# A nanobody against a putative quinol monooxygenase

The target, a putative quinol monooxygenase from Geminicoccus: MITITAIIRAKPGHEEEVHQALLLSGSEGSAHEPGTLGYHVGRAVEDPAVFTTYERFASRQAMDLHNATTGKRFFDAVGHLLDGAPTFAVCEEIWVK

The starting binder, a nanobody (VHH): QVQLQESGGGLVQAGGSLRLSCAASERAFRLVAMGWFRQAPGREREFLAQIIVIYGLTYYAESVKDRTTISRDNAKNTVYLEMNNLNADDTGIYFCAASGISSGQSPSAFDYWGQGTQVTVSS

This is the structural model for those sequences.
Amino acid sequence: MITITAIIRAKPGHEEEVHQALLLSGSEGSAHEPGTLGYHVGRAVEDPAVFTTYERFASRQAMDLHNATTGKRFFDAVGHLLDGAPTFAVCEEIWVK
Amino acid sequence: QVQLQESGGGLVQAGGSLRLSCAASERAFRLVAMGWFRQAPGREREFLAQIIVIYGLTYYAESVKDRTTISRDNAKNTVYLEMNNLNADDTGIYFCAASGISSGQSPSAFDYWGQGTQVTVSS
Repeated sequence: MITITAIIRAKPGHEEEVHQALLLSGSEGSAHEPGTLGYHVGRAVEDPAVFTTYERFASRQAMDLHNATTGKRFFDAVGHLLDGAPTFAVCEEIWVK
Repeated sequence: QVQLQESGGGLVQAGGSLRLSCAASERAFRLVAMGWFRQAPGREREFLAQIIVIYGLTYYAESVKDRTTISRDNAKNTVYLEMNNLNADDTGIYFCAASGISSGQSPSAFDYWGQGTQVTVSS
């Protein structure tokens, strides 16, 4: 099980565009990517410009497919609306409740 | 282990271009982020460019973005820096760096560093 944890900041005034793009990414992954096992999106309680994702993939190959398709579409659509580079980590999932 | 080796430095004429290579071990090339920095004499390391490996996303320092390209060759495990229209202020040691997480563009955001390659711009 491979995961991506991300922190993404929208530029001022573009928060809702980034919000909607993240929701689309989650719905596309769920609908079209059988190896994308989870796509969880959060929004920082105290900072409406900040979003997090927790993405779960069956394998590295499944992650690479997601990144090359749904991930690329996300960055093509709203990458220029992000305030700096997103923070990312690629991990093995150690424990899940 | 993670290993990074820069090459392609040397003497360049003002107005000319440079193309640096960073040969990465397989483990280094699989890391999340790779970048290029430079250090002029008496100065701190300066961010130039970054590639977020898993998406191929590129980011550039504002001061050089109009004349700089970072790219990646997956077949050769190599990251490149191209910079055009060089001037004396571009003289320095150029470093390849890599990180297991993408956490920013400062030197402290990168955990692994090459030895550096000297670039000298003459007028």

Residues are numbered sequentially along each chain, not by an antibody scheme. The site on the target combines a helical face (Arg60, Met63, Asp64, Asn67, Gly71, Lys72, Phe75), a loop (Gly84, Ala85, Pro86) and a strand (Thr87, Phe88, Val90).

In the binder's CDR2, Ile52, Ile54, Leu57 and Tyr59 rest against target Phe88, Val90, Phe75 and Ala85, respectively. Binder Tyr55 hydrogen-bonds to target Asn67 and lies against it, Phe75 and Phe88. In CDR3, Ser102 hydrogen-bonds to the target backbone. In CDR1, Val32 touches target Val90, and Arg30 sits near the similarly charged target Arg60.

All structures and outcomes here are computed predictions, not laboratory measurements. Each mutant is compared with the parent sequence, meaning the best design up to that point.

1. Is the CDR3 mutant S102A predicted to improve on the parent sequence? Result: No, the two are roughly equal, and serine stays. Alanine gives up the hydroxyl's hydrogen bond to the backbone of target Pro86, but keeps both the packing and the backbone-to-backbone hydrogen bond with target Phe88. The hydroxyl therefore appears dispensable.

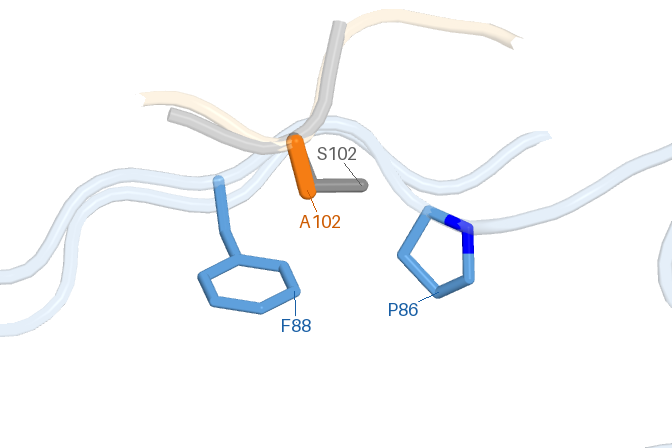
S102A, with the old side chain in gray, the new one in orange, and target Pro86 and Phe88 in blue. Each close-up shows one of several predicted models, with close polar atoms joined by dashes; the text follows the consensus of the predictions, so the two can differ.

2. Does I54R/L57Y/Y59F improve predicted binding? Result: No, it is a regression. The original CDR2 residues cover target Val90, Phe75 and Ala85, whereas the mutant cannot be placed reliably. A charge beside nonpolar Val90 may be costly, but the substitutions cannot be judged separately.

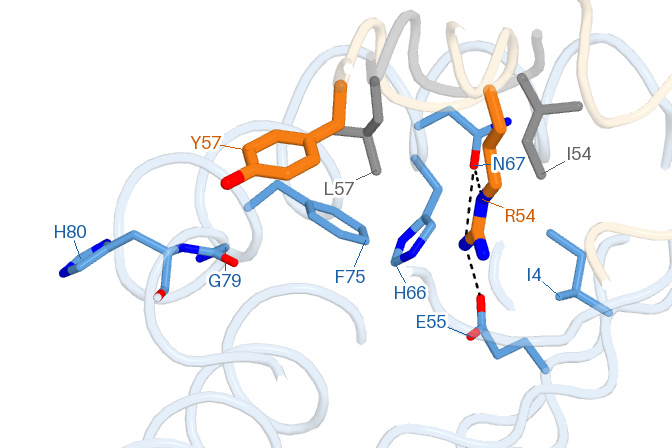
I54R and L57Y, with target residues including Glu55, Asn67 and Phe75.

3. Where does I52W stand against the parent sequence in predicted binding? Result: Behind it. Binder Ile52 sits against target Phe88, and with tryptophan no dependable arrangement emerges. The large indole ring may not fit the space that isoleucine fills.

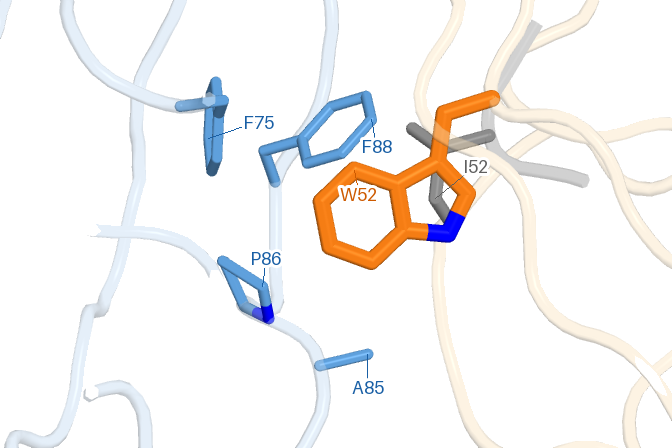
I52W, with target Phe75, Ala85, Pro86 and Phe88.

4. Could I54F weaken the interaction? Result: Unlikely; it is expected to stay similar, and the parent sequence is retained. Phenylalanine keeps the contact with target Val90 and reaches Met63, while binder Ser102 adds a backbone hydrogen bond to target Thr87. A ring evidently fits, but extra contacts need not bring an advantage.

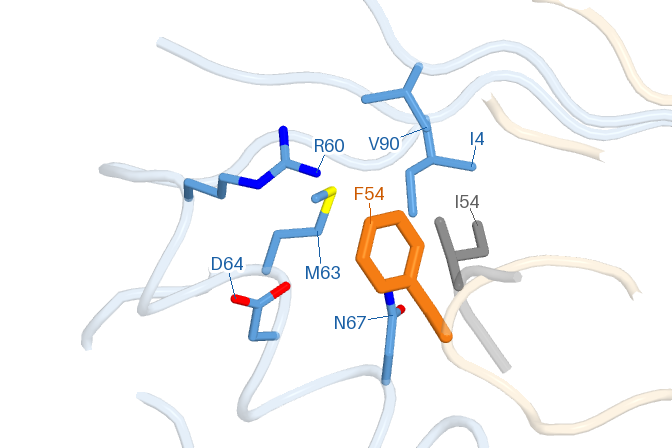
I54F, with target residues including Met63, Asn67 and Val90.

5. Is I54K predicted to improve on the parent sequence? Result: No, it is a step backward. Isoleucine offers target Val90 a nonpolar partner, while the lysine mutant has no well-defined placement. Since phenylalanine is tolerated, the cost of burying a charge is a likelier cause than size.

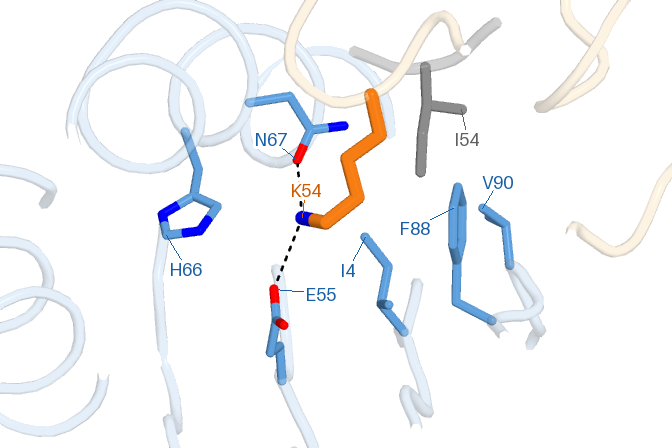
I54K, with target residues including Asn67, Phe88 and Val90.

6. Does Y55D/Y59L/S102T improve modelled binding? Result: No, it is a large regression. The parent residues engage the target's helix, loop and strand, and the mutant yields no trustworthy complex. Aspartate seems a poor replacement for a ring lying against target Phe75 and Phe88, though either accompanying substitution could contribute.

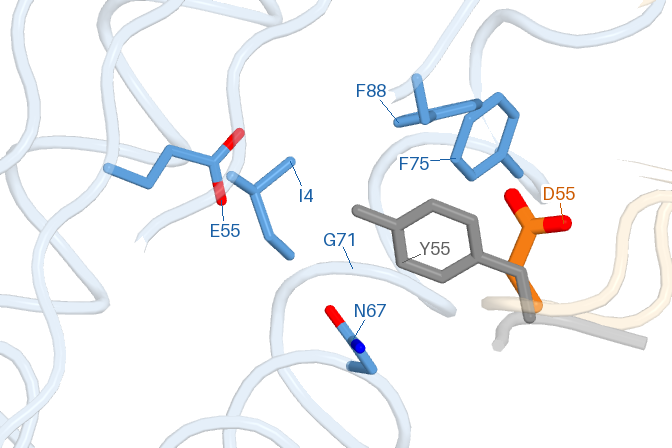
Y55D, with target residues including Asn67, Phe75 and Phe88.

7. Where does Y55R stand in predicted binding? Result: Level with the parent sequence, which stays. Like tyrosine, arginine hydrogen-bonds to target Asn67 and lies against Asn67, Phe75 and Phe88. It adds a salt bridge to target Glu55, and binder Leu57 reaches target Phe88. Its long chain and flat tip apparently stand in for the ring, while the cost of shedding water may offset the salt bridge.

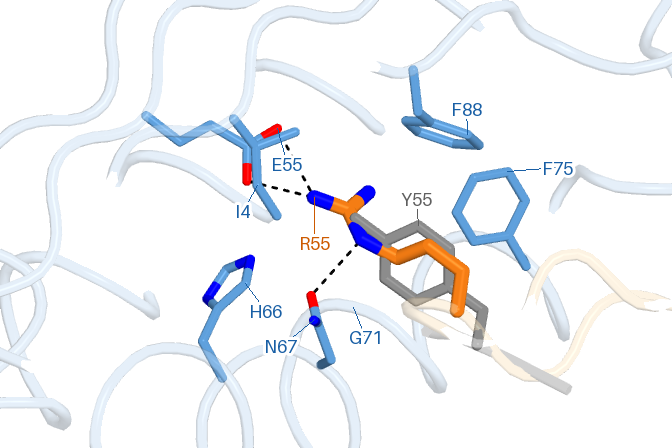
Y55R, with target residues including Glu55, Asn67, Phe75 and Phe88.

8. Could S102W weaken the interaction? Result: Yes, it is predicted to weaken it greatly. Serine lies close enough to bond with the backbones of target Pro86 and Phe88, but the mutant's position is uncertain. So close an approach probably leaves room for serine or alanine and not for an indole.

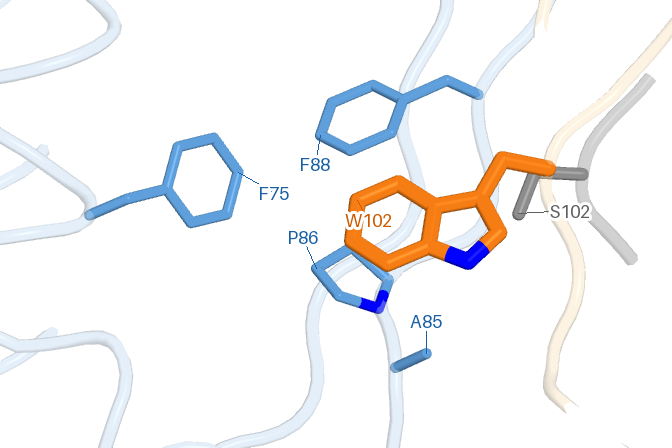
S102W, with target Phe75, Ala85, Pro86 and Phe88.

9. Is Y59P predicted to improve on the parent sequence? Result: Yes, and it becomes the new parent sequence. Tyrosine leans on target Ala85, whereas proline makes no lasting contact; meanwhile, binder Tyr55 gains target Pro86. Proline restricts the backbone and might adjust how CDR2 sits, but the contacts alone do not explain the gain.

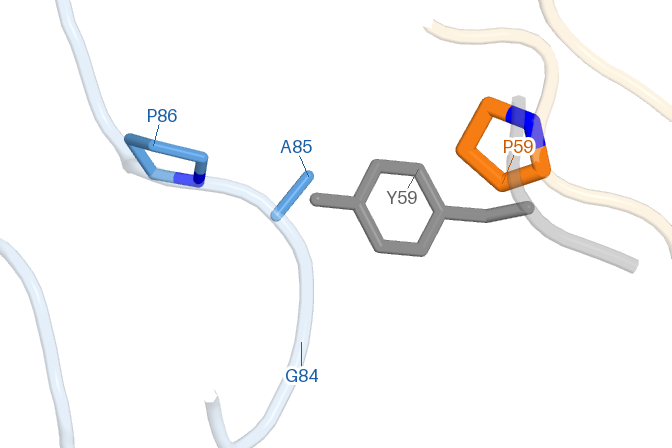
Y59P, with target Gly84, Ala85 and Pro86.

10. Does I54Y improve computed binding? Result: No, it is a regression. In this parent sequence, binder Ile54 rests on target Phe88, and with tyrosine the complex is poorly defined. Phenylalanine is tolerated in the starting design, so the added hydroxyl or the presence of binder Pro59 may matter.

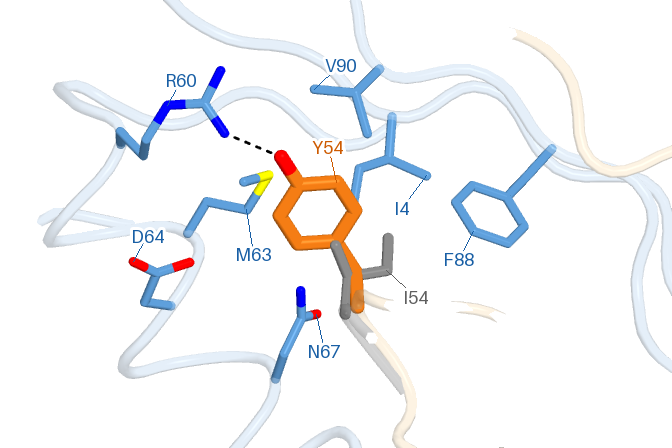
I54Y, with target residues including Met63, Asn67, Phe88 and Val90.

11. Where does L57F stand in predicted binding? Result: Behind the parent sequence. The side chain trades target Phe75 for Ala85, and binder Tyr55 loses target Pro86. Branched leucine seems to fit against target Phe75 in a way that a rigid ring does not.

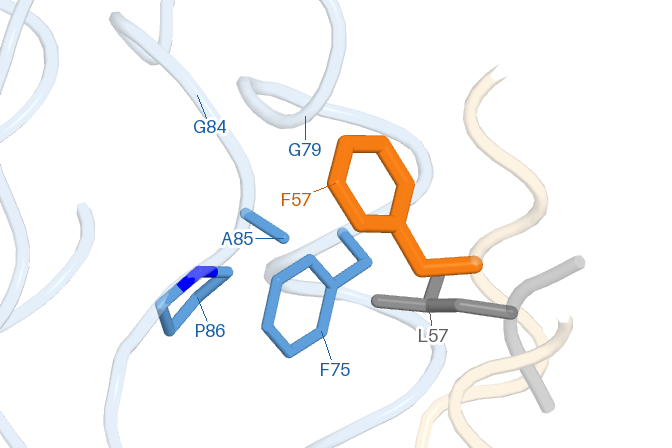
L57F, with target residues including Phe75, Ala85 and Pro86.

12. Could I101Q/S102I/S103G weaken the interaction? Result: Yes, a severe weakening is predicted. Binder Ile101 only grazes target Phe88 and Ala89, and binder Ser103 brushes target Thr87, while the serine between them pairs with the backbone of target Phe88. The mutant finds no convincing fit. Branched isoleucine may obstruct that pairing, although its effect is not isolated.

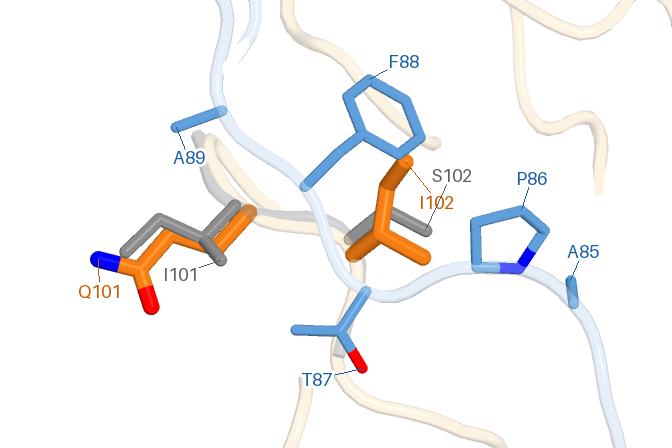
S102I and I101Q laid onto the earlier design's pose, with target Ala85 through Ala89.

13. Is I54Y/Y55W/P59Y predicted to improve on the parent sequence? Result: Yes, and all three substitutions are carried forward. Binder Tyr54 keeps target Phe88 and adds Asn67. Binder Trp55 hydrogen-bonds to the backbone of target Asn67, keeps Phe75 and Phe88, and exchanges Pro86 for Gly71. The restored Tyr59 covers target Gly84 and Ala85. Elsewhere, binder Leu57 and Ser102 engage target Pro86, binder Ile101 settles against target Ala89, and binder Val32 leaves target Val90. Broad rings plausibly suit this largely nonpolar surface, but no single substitution earns the credit. Recall that I54Y alone is a setback: its effect appears to depend on its neighbors.

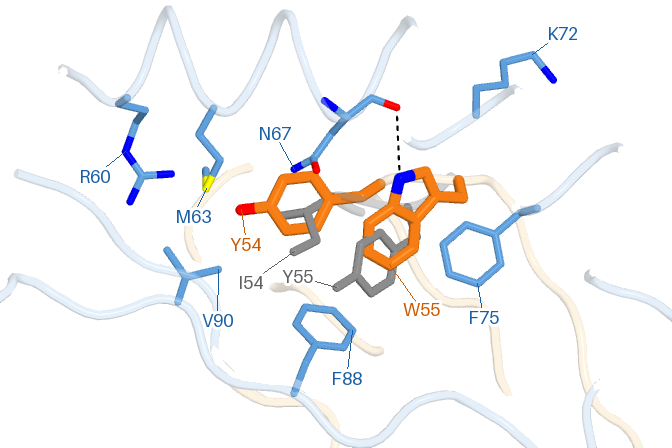
Y55W and I54Y, with target residues including Asn67, Phe75 and Phe88.

14. Does the CDR1 substitution V32P improve predicted binding? Result: Yes, and this mutant becomes the parent sequence. Proline touches target Phe88, just as valine does by this stage. Binder Trp55 now hydrogen-bonds to the side chain of target Asn67 and reaches Pro86, while binder Ile101 loses target Ala89. With its own partner unchanged, proline may help by stiffening the loop.

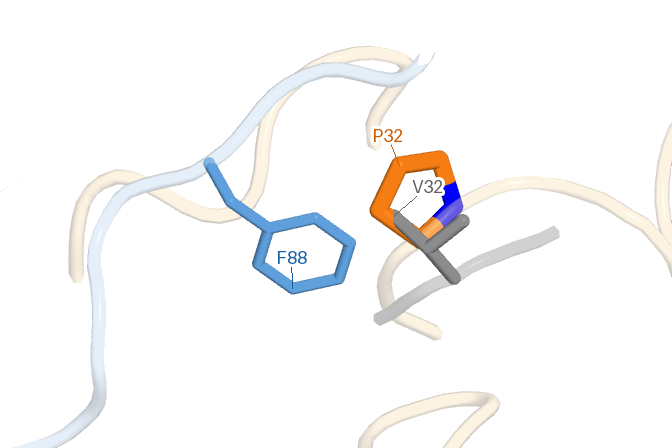
V32P, with target Phe88.

15. Where does Y54W/Y59L/S103G stand in modelled binding? Result: Far behind the parent sequence. Binder Trp54 adds target Met63 and Val90, and CDR3 gains packing against target Thr87 and Ala89. However, binder Leu59 loses target Gly84 and only skims Ala85, and binder Gly103 makes no consistent contact. Binder Trp55 and Leu57 both leave target Pro86, and the Trp55 hydrogen bond returns to the backbone of target Asn67. Losing the target loop may outweigh the gains, whichever substitution is responsible.

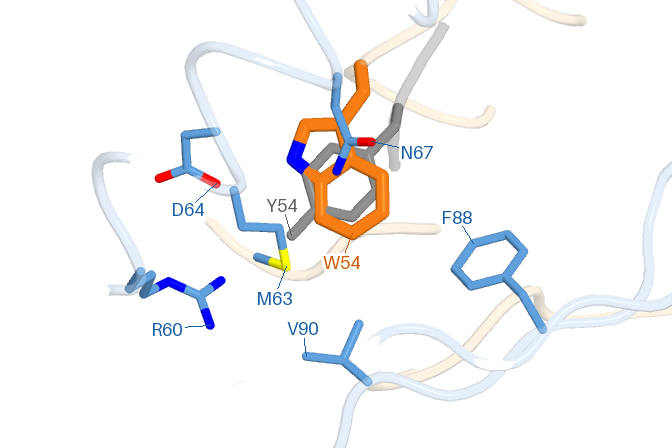
Y54W, with target residues including Met63, Asn67, Phe88 and Val90.

16. Could S103E weaken the interaction? Result: Unlikely; predicted binding stays similar, and serine is kept. Either side chain makes only glancing contact with target Thr87. At this edge of the interface, the charge can probably remain in water.

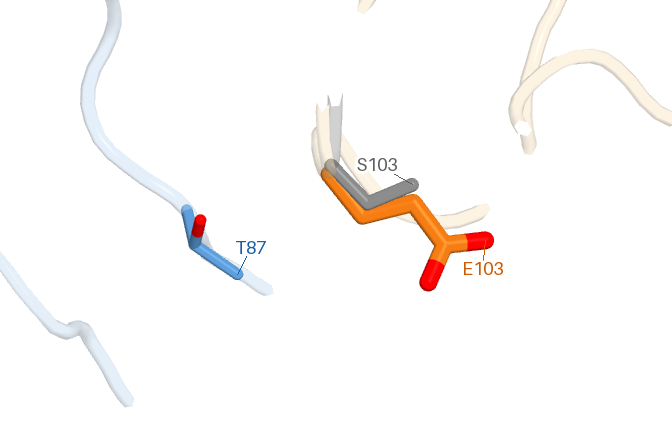
S103E, with target Thr87.

17. Is Y54N predicted to improve on the parent sequence? Result: No, it is a long step backward. Asparagine still touches target Phe88 but no longer Asn67, and binder Leu57 loses target Pro86. A short polar side chain seems unable to span strand and helix as tyrosine does, or to supply the nonpolar surface of isoleucine.

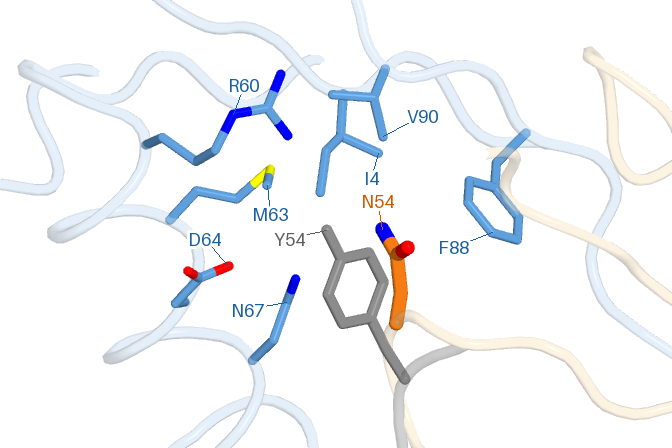
Y54N, with target residues including Asn67, Phe88 and Val90.

18. Does W55M/I101W/S102I improve computed binding? Result: No, it is a large regression. In the parent sequence, Trp55 spans target helix, loop and strand, Ser102 bonds to the target backbone, and Ile101 lightly touches target Thr87 and Phe88. The mutant cannot be positioned with confidence. Losing the indole at position 55 and crowding the target strand are both plausible causes.

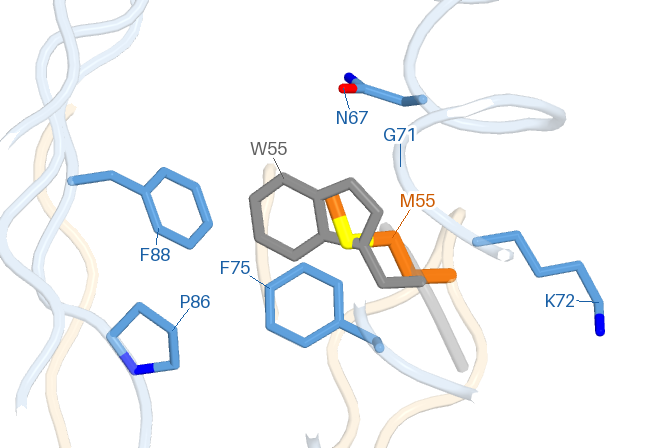
W55M, with target residues including Asn67, Gly71, Phe75 and Phe88.

The best design overall is mutant 14, which differs from the start by V32P/I54Y/Y55W. It is predicted to bind far better than the starting nanobody, and its interface is modelled with confidence.

Its sequence: QVQLQESGGGLVQAGGSLRLSCAASERAFRLPAMGWFRQAPGREREFLAQIIVYWGLTYYAESVKDRTTISRDNAKNTVYLEMNNLNADDTGIYFCAASGISSGQSPSAFDYWGQGTQVTVSS

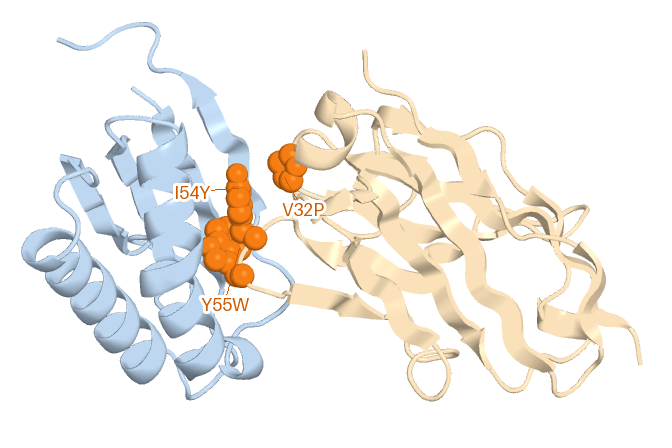
The whole final complex, with the target in pale blue, the binder in pale orange, and the V32P/I54Y/Y55W side chains as orange spheres.

So what does this target want from a binder? The predictions favor nonpolar and aromatic packing around target Phe88, supplied chiefly by binder Pro32, Ile52, Tyr54 and Trp55. Tyrosine at 54 is favored in company with tryptophan at 55, where both reach target Asn67. Binder Leu57 joins target Phe75 to Pro86, and binder Tyr59 covers the target loop, although proline does better there in the starting context. At binder position 102, a small residue preserves the backbone pairing with target Phe88.

On the binder, the predictions disfavor tryptophan at 52 or 102, lysine or asparagine at 54, and phenylalanine at 57. Threonine and isoleucine at 102 are suspect too, though they appear only alongside other substitutions. Charge is tolerated as arginine at 55 or glutamate at 103, but brings no predicted gain.